# Editing a minibinder against DNA polymerase III subunit alpha

The target was DNA polymerase III subunit alpha from Gammaproteobacteria, possibly a single domain of it.

Target sequence: MSTEDYLVKRAKEGLEERLAFLFPDEEERVKRRPEYDERLETELQVINQMGFPGYFLIVMEFIQWSKDNGVPVGPGRGSGAGSLVAYALKITGPRSAGI

Starting binder sequence: EEEFLDLDFFALFEEGGDDDDDIKGFPKEFKKVFRKFQRIKKGGAYSKEEIRKLAENFLALADILVDFIFDYLEEEEEDQ

Here is the predicted structure of the unmutated complex.
């Protein structure tokens, strides 16, 4: 599996979890999902076109490792706010939830 | 699994280097931070403060990536 395909896979999986959190009601989640899917796909296409999927995956891995090792990486000041991919990969916190 | 994004992955990323290096110095800065991560993963004894600083460095690098993506998206939007 290519790095590009892996990023797409992980971002889509993460978005599923985020949508369940943002919209616990199934009807609302189904209604809002196309907006989020479209935005996610747009960002993923740019990331992969620019050759950046490896960087995002490494950042995601470190953030997860840090959490697993008792160092909370909470909603920092990361100005990655606004990136749905970063949100889906759990690199950024719920700051983006107010879209 | 977690070894999937190990040193070999990073080396392939460097070798496959993109066409223009539009990101000035970014690969070098990222590599510095990634090497520290690898040392910690391989059993280096690091304090929680050192891990927190490393996380801040990774988040700063992620900010730079996101800025490049949004600059690209703005250009696509303004290509009228």
């Amino acid at each position: 599996m290519s790095t590009e395909d892996y990023l797409v896979k992980r971002a889509k999986e993460g978005l599923e979890e985020r949508l369940a959190f943002l919209f616990p009601d199934e009807e609302e989640r189904v209604k809002r999902r196309p907006e989020y899917d479209e935005r996610l796909e747009t960002e993923l296409q740019v990331i992969n076109q620019m050759g950046f999927p490896g960087y995002f995956l490494i950042v995601m891995e470190f953030i997860q490792w840090s959490k697993d090792n008792g160092v909370p990486v909470g909603p920092g000041r990361g100005s990655g706010a606004g990136s749905l991919v970063a949100y889906a990969l759990k690199i950024t916190g719920p700051r983006s939830a107010g879209i | 699994e977690e070894e999937f994004l190990d040193l070999d992955f990073f080396a392939l990323f460097e070798e496959g280097g993109d066409d223009d290096d539009d990101i000035k110095g970014f690969p070098k800065e990222f590599k510095k931070v990634f090497r520290k991560f690898q040392r910690i993963k391989k059993g280096g004894a690091y304090s929680k403060e050192e891990i927190r600083k490393l996380a801040e460095n990774f988040l700063a690098l992620a900010d730079i990536l996101v800025d490049f993506i949004f600059d690209y998206l703005e250009e696509e939007e303004e290509d009228q």

All structures and outcomes here were computed, and none has been tested by experiment.

## Trial 1: Ala55 to His

Changing Ala55 to His in the binder's third helix was predicted to strengthen binding. Both side chains lay against the target's Phe62 and Val73, so the larger ring may have filled that space better. Nearby, binder Ile51 picked up target Phe62, while binder Leu59 lost target Ile63. This design replaced the starting one as the reference, the best so far.

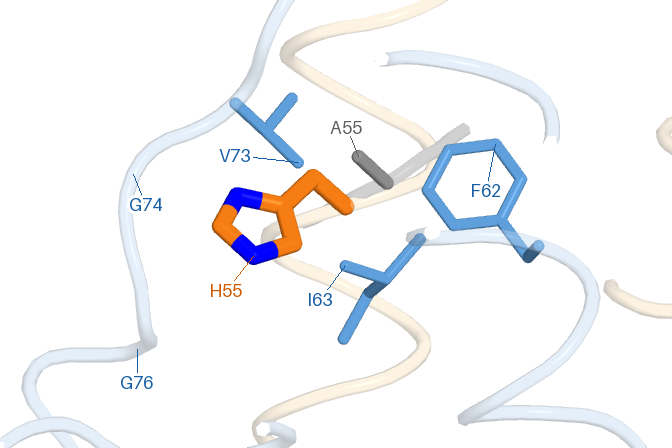
Ala55 to His, with the old side chain gray, the new one orange and target residues, including Phe62 and Val73, blue. Here and below, any dashes link polar atoms that lie close in one sampled model; the discussion ignores those that don't recur across predictions.

## Trial 2: Ile51 to Phe, Asp63 to Thr, Phe70 to Tyr

The calculation disfavored these third-helix edits, and the reference stood. Phe51 added the target's Ser66 and Val73 to its contacts, while Thr63, like the aspartate, only grazed the target. The hydroxyl-bearing Tyr70 formed hydrogen bonds with target Arg39 and the backbone of Gly82 and Ser83. These additions do not explain the loss, and show that more contacts need not mean a better design.

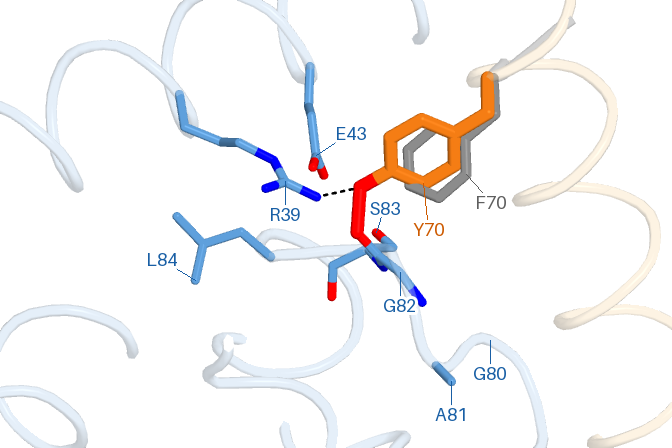
Phe70 to Tyr, beside target Arg39, Gly82 and Ser83.

## Trial 3: Ile40 to Leu, Phe68 to Pro, Tyr72 to Phe

This combination was expected to reduce affinity sharply and was discarded. In the reference, Ile40 touched target Trp65, Phe68 touched target Phe52, and Tyr72 met target Val46 and hydrogen-bonded to Gln49. The edited binder could not be placed reliably. Proline lacks a backbone amide hydrogen and may have disrupted the third helix, though it was not tested alone.

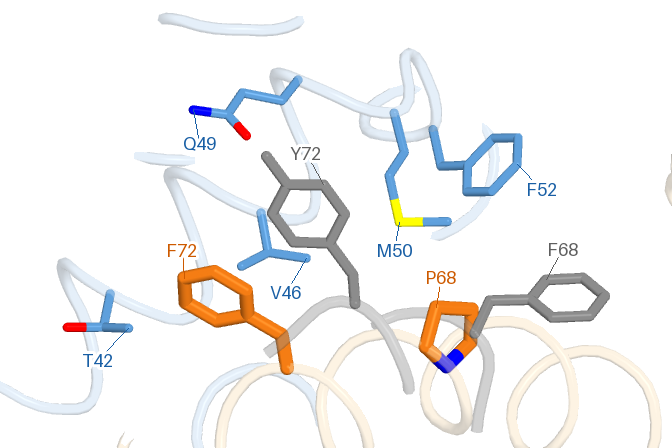
Tyr72 to Phe and Phe68 to Pro, near target Val46, Gln49 and Phe52.

## Trial 4: Phe13 to Val, His55 to Met, Ile69 to Leu

Binding was predicted to weaken, so these edits were dropped. Position 13, in the first helix, barely reached target Tyr55 with either side chain. Met55 kept the histidine's partners and added target Pro72, but binder Ile51 lost target Phe62. In the third helix, Leu69 traded the target's Phe56 for Glu43, a less natural partner for a hydrocarbon side chain. No single cause was isolated.

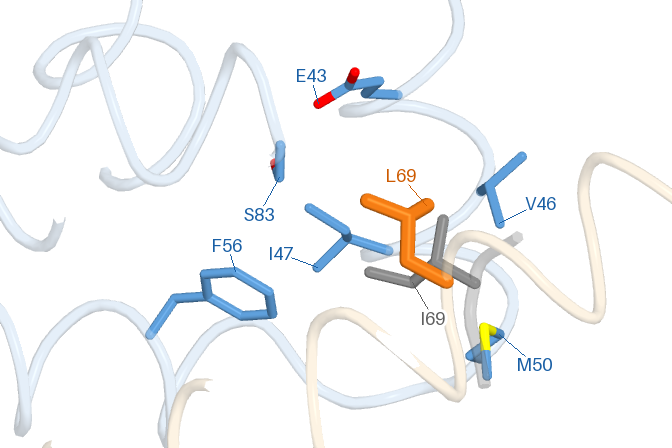
Ile69 to Leu, among target Glu43, Val46, Ile47 and Phe56.

## Trial 5: Phe37 to Trp, Ile51 to Val, Ile69 to Val

The calculation favored this set, which became the reference. In the second helix, Trp37 kept the target's Glu61, Phe62 and Trp65 and also reached Ile58, plausibly because its broader ring covered more hydrophobic surface. Val51 retained all of the isoleucine's partners, while Val69 held target Val46 and Ile47 but released Phe56. The set prevailed despite losing the salt bridge from binder Lys41 to target Glu61.

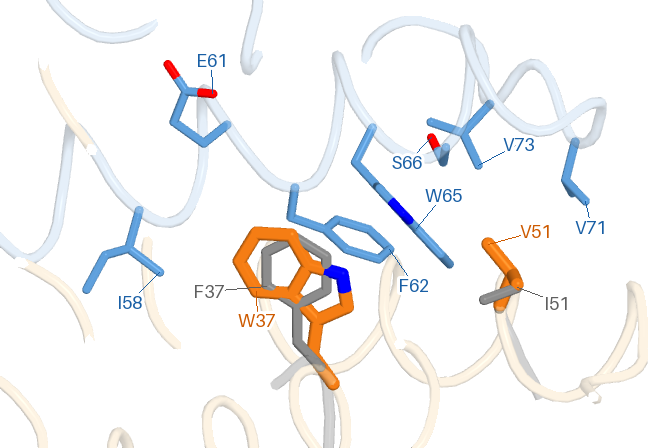
Ile51 to Val and Phe37 to Trp, around target Ile58, Phe62, Trp65 and Val71.

## Trial 6: Ala62 to Ile

Changing Ala62 to Ile in the third helix left predicted binding essentially unchanged, and it was not kept. The alanine had only brushed target Ile91, whereas isoleucine settled against Phe56, Val59 and Ile91. Losses elsewhere may have offset this hydrophobic gain: binder Phe4 left target Met1 and Ser2, and binder Phe13 left target Ile58.

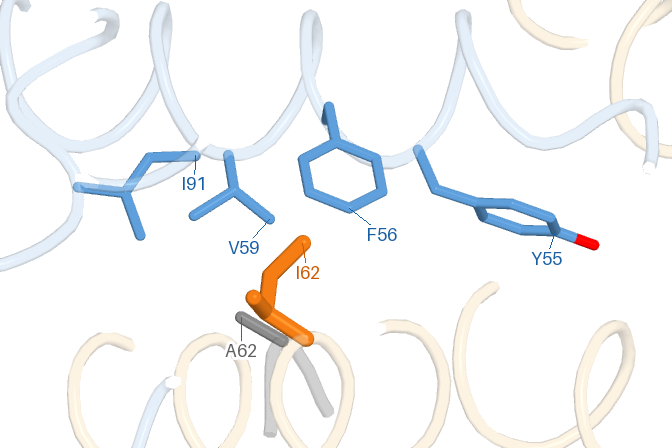
Ala62 to Ile, facing target Phe56, Val59 and Ile91.

## Trial 7: Leu5 to Ile, Tyr46 to Phe, Tyr72 to Lys

The calculation showed no clear preference, so the reference remained. In the opening loop, Ile5 lost the leucine's hold on target Tyr6, Leu57 and Glu61. In a later loop, Phe46 still touched target Trp65 and Asn69, but without the tyrosine's hydrogen bond. Lys72 preserved contact with target Val46 and Met50, suggesting that a long aliphatic stem could stand in for a ring there.

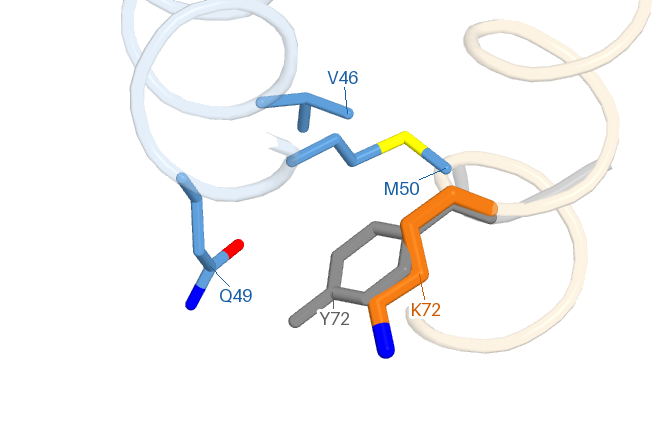
Tyr72 to Lys, next to target Val46, Gln49 and Met50.

## Trial 8: Phe34 to Leu, Trp37 to Tyr, Phe68 to Met, Phe70 to Asp

A large drop in affinity was expected from these edits, and none was retained. Leu34 still met target Ile58, and Met68 added target Met50 to Phe52. However, Tyr37 no longer reached target Trp65, and Asp70 gave up the packing against target Glu43, Gly82 and Ser83. Thinner aromatic cover, or a new negative charge near Glu43, could have contributed.

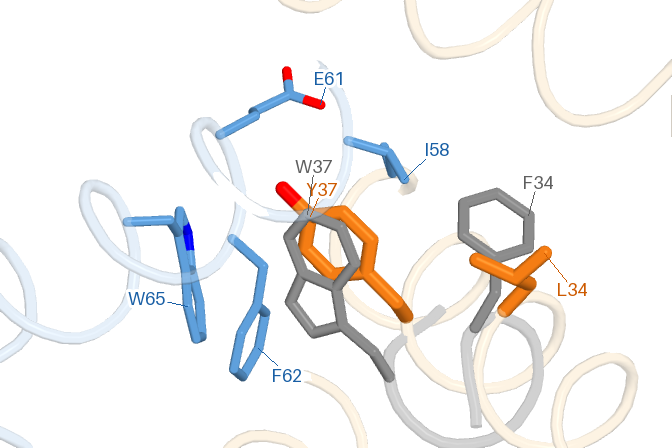
Trp37 to Tyr and Phe34 to Leu, by target Ile58, Phe62 and Trp65.

## Trial 9: Phe4 to Arg, Val69 to Ser, Tyr72 to Arg

These edits were predicted to weaken binding and were set aside. Phe4, in the opening loop, had covered the target's Met1, Ser2, Thr3 and Tyr6; arginine instead brought a positive charge close to target Arg10. The small, polar Ser69 only skimmed target Val46 and Ile47, and Arg72 barely met target Met50. Both repulsion and lost hydrophobic packing were plausible causes.

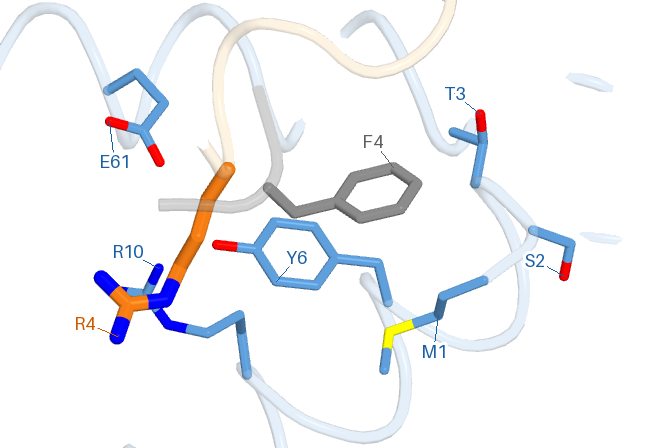
Phe4 to Arg, near target Tyr6 and Arg10.

## Trial 10: Phe13 to Ser, Pro27 to Tyr, Val69 to Lys

This trio was disfavored by the calculation, leaving the reference in place. Ser13 lost the phenylalanine's contacts with target Tyr55 and Ile58, although Tyr27, in the second helix, now rested on Tyr55. Lys69 reached target Glu43 while staying against Val46 and Ile47. No salt bridge appeared, so its charge may have been poorly compensated beside these nonpolar residues.

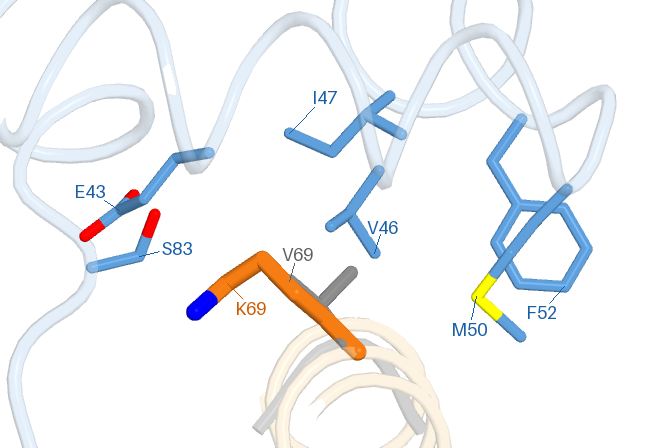
Val69 to Lys, among target Glu43, Val46 and Ile47.

## Trial 11: Leu5 to Ile, Tyr46 to Ile, Val69 to Ala

Affinity was expected to fall, and the edits were abandoned. Ile5 kept only target Leu57, and Ile46 touched target Trp65 and Asn69 without a hydrogen bond. Ala69 scarcely reached target Val46 and lost Ile47. Similar changes at positions 5 and 46 had been tolerated in trial 7, which cast suspicion on the short alanine without proving it responsible.

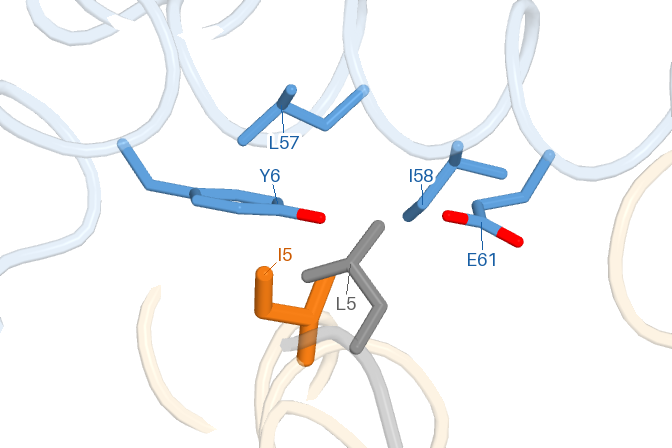
Leu5 to Ile, beside target Tyr6, Leu57 and Glu61.

## Trial 12: Lys31 to Gly, Ala62 to Ile, Leu73 to Ile

Together these edits were expected to enhance affinity, and they formed the new reference. Position 31, in the second helix, had no stable target contact before or after. Ile62 lay against target Phe56 and Val59, and in the same third helix Ile73 extended its contacts from target Val46 to Thr42 and Glu43. Because Ile62 alone had been neutral, the gain probably required at least one of the other edits.

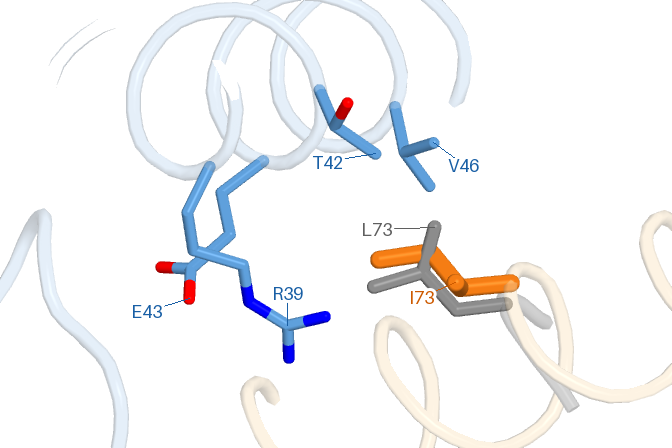
Leu73 to Ile, against target Thr42, Glu43 and Val46.

## Trial 13: Phe13 to Ile, Pro27 to Leu, Leu65 to Phe

The prediction was for weaker binding, so the reference was kept. Ile13 lost target Tyr55 and Ile58, while Leu27 made firmer contact with Tyr55. In the third helix, Phe65 met the same target aromatics as leucine: Phe52, Tyr55 and Phe56. Its bulk may have disturbed its neighbors, since binder Val69 lost target Phe52 and binder Asp63 lost a hydrogen bond to target Ser79.

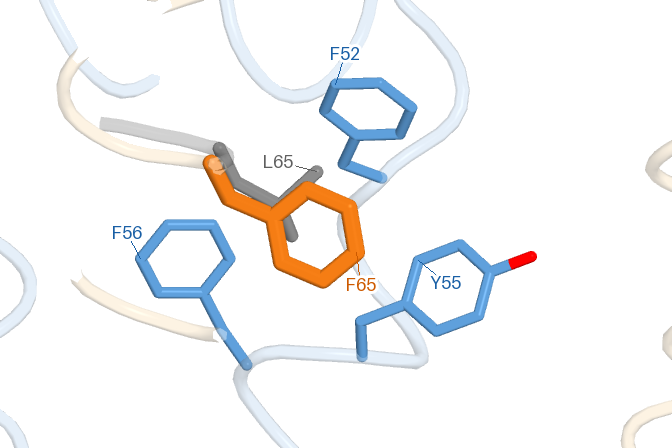
Leu65 to Phe, facing target Phe52, Tyr55 and Phe56.

## Trial 14: Phe26 to Tyr, Pro27 to Lys, Phe68 to Leu

Predicted affinity hardly moved, and these edits were not carried forward. In the second helix, Tyr26 lay on target Tyr55 as phenylalanine had, and Lys27 remained peripheral. Leu68 rested on target Phe52, which Phe68 had only grazed in this reference, while binder Tyr72 lost target Met50. Position 68 appeared not to require a ring.

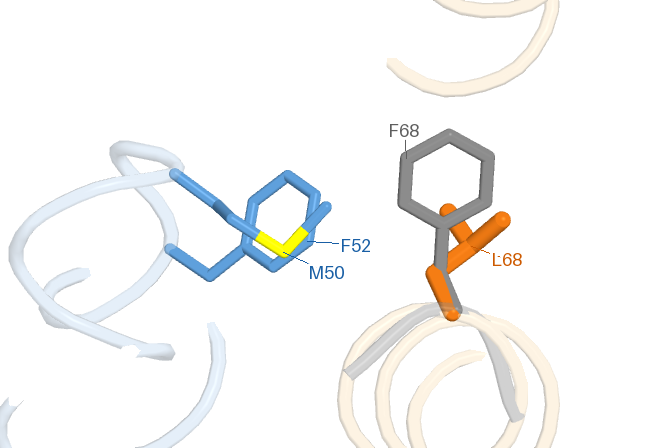
Phe68 to Leu, near target Met50 and Phe52.

## Trial 15: Leu12 to Glu, Ala45 to Lys, Leu54 to Ile

This set was favored by the calculation and became the reference. Neither position 12, in the first helix, nor position 45, in a loop, held the target before or after. In the third helix, Ile54 touched target Phe62 just as leucine had. The contacts did not explain the gain, though charged residues may have suited the binder's own surface better.

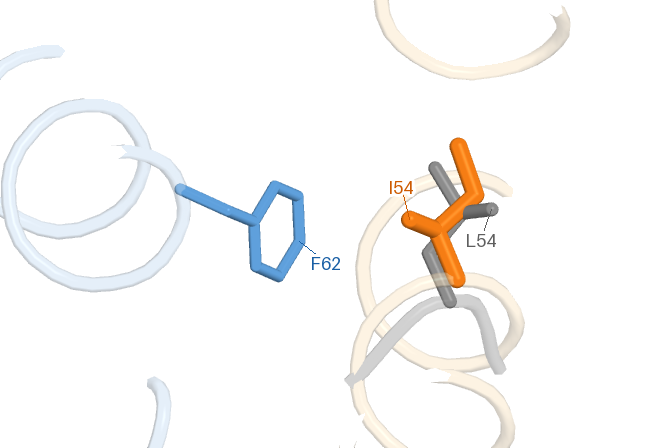
Leu54 to Ile, beside target Phe62.

## Trial 16: Phe68 to Met, Phe70 to Lys, Tyr72 to Glu, Glu76 to Gln

These third-helix edits were predicted to strengthen binding and were adopted. Met68 kept target Met50 and Phe52, while Lys70 largely withdrew from the target. Glu72 retained target Val46 and Met50 but lost the tyrosine's hydrogen bond to Gln49. Gln76 now bonded to Gln49, where the glutamate had made no lasting contact, and may have compensated. Evidently this combination needed none of the three aromatic rings.

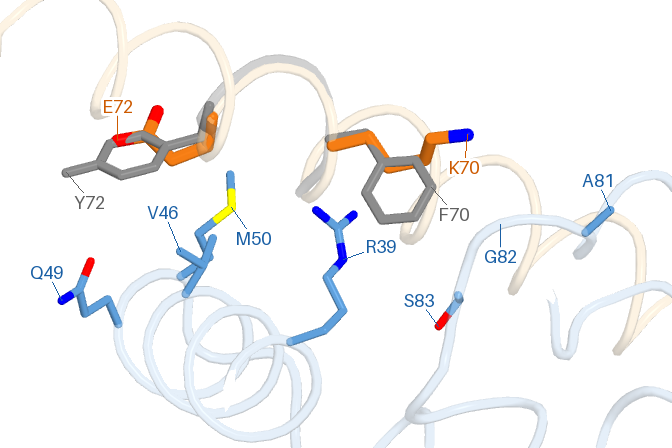
Phe70 to Lys and Tyr72 to Glu, near target Arg39, Val46, Gln49 and Gly82.

## The final design

The design from trial 16 was the best overall, with a confidently modelled interface and much stronger predicted binding than the start. It carried the edits from trials 1, 5, 12, 15 and 16.

Final binder sequence: EEEFLDLDFFAEFEEGGDDDDDIKGFPKEFGKVFRKWQRIKKGGKYSKEEVRKIHENFLALIDILVDMVKDEIEEQEEDQ

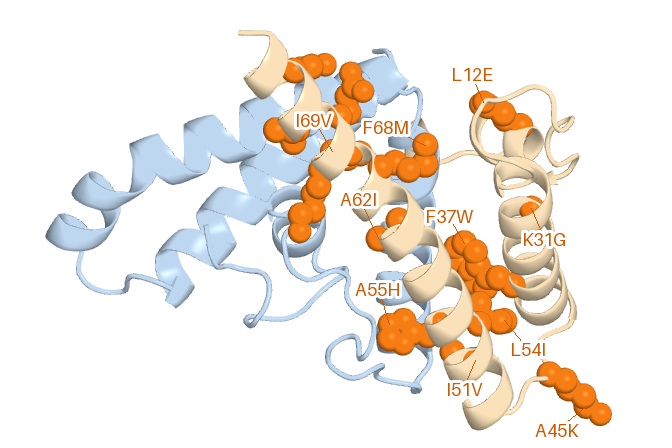
The final complex, with the target pale blue, the binder pale orange and side chains that differ from the start as orange spheres.

## What this target wants from a binder

The predictions favored broad hydrophobic coverage. Binder Phe9, Phe13, Phe26, Phe30, Phe34 and Phe58 covered the target's Tyr55, Ile58 and Val59 patch, and Phe4 covered its N-terminus. Around target Phe62, Trp65 and Val73, the preferred design placed large Trp37, compact Val51 and Ile54, and His55, the only edit shown to help by itself.

Along target Val46, Ile47, Phe52 and Phe56, the predictions favored aliphatic side chains: binder Ile62, Leu65, Val69 and Ile73. Binder positions 68, 70 and 72 tolerated nonaromatic residues, and Tyr46, Asp63 and Gln76 supplied hydrogen bonds to target Asn69, Ser79 and Gln49.

The calculation disfavored designs that replaced binder Phe13, put Leu, Ser, Lys or Ala at position 69, introduced proline at 68, or placed arginine at 4, near target Arg10. Each of these came with other edits, so they are cautions rather than isolated effects.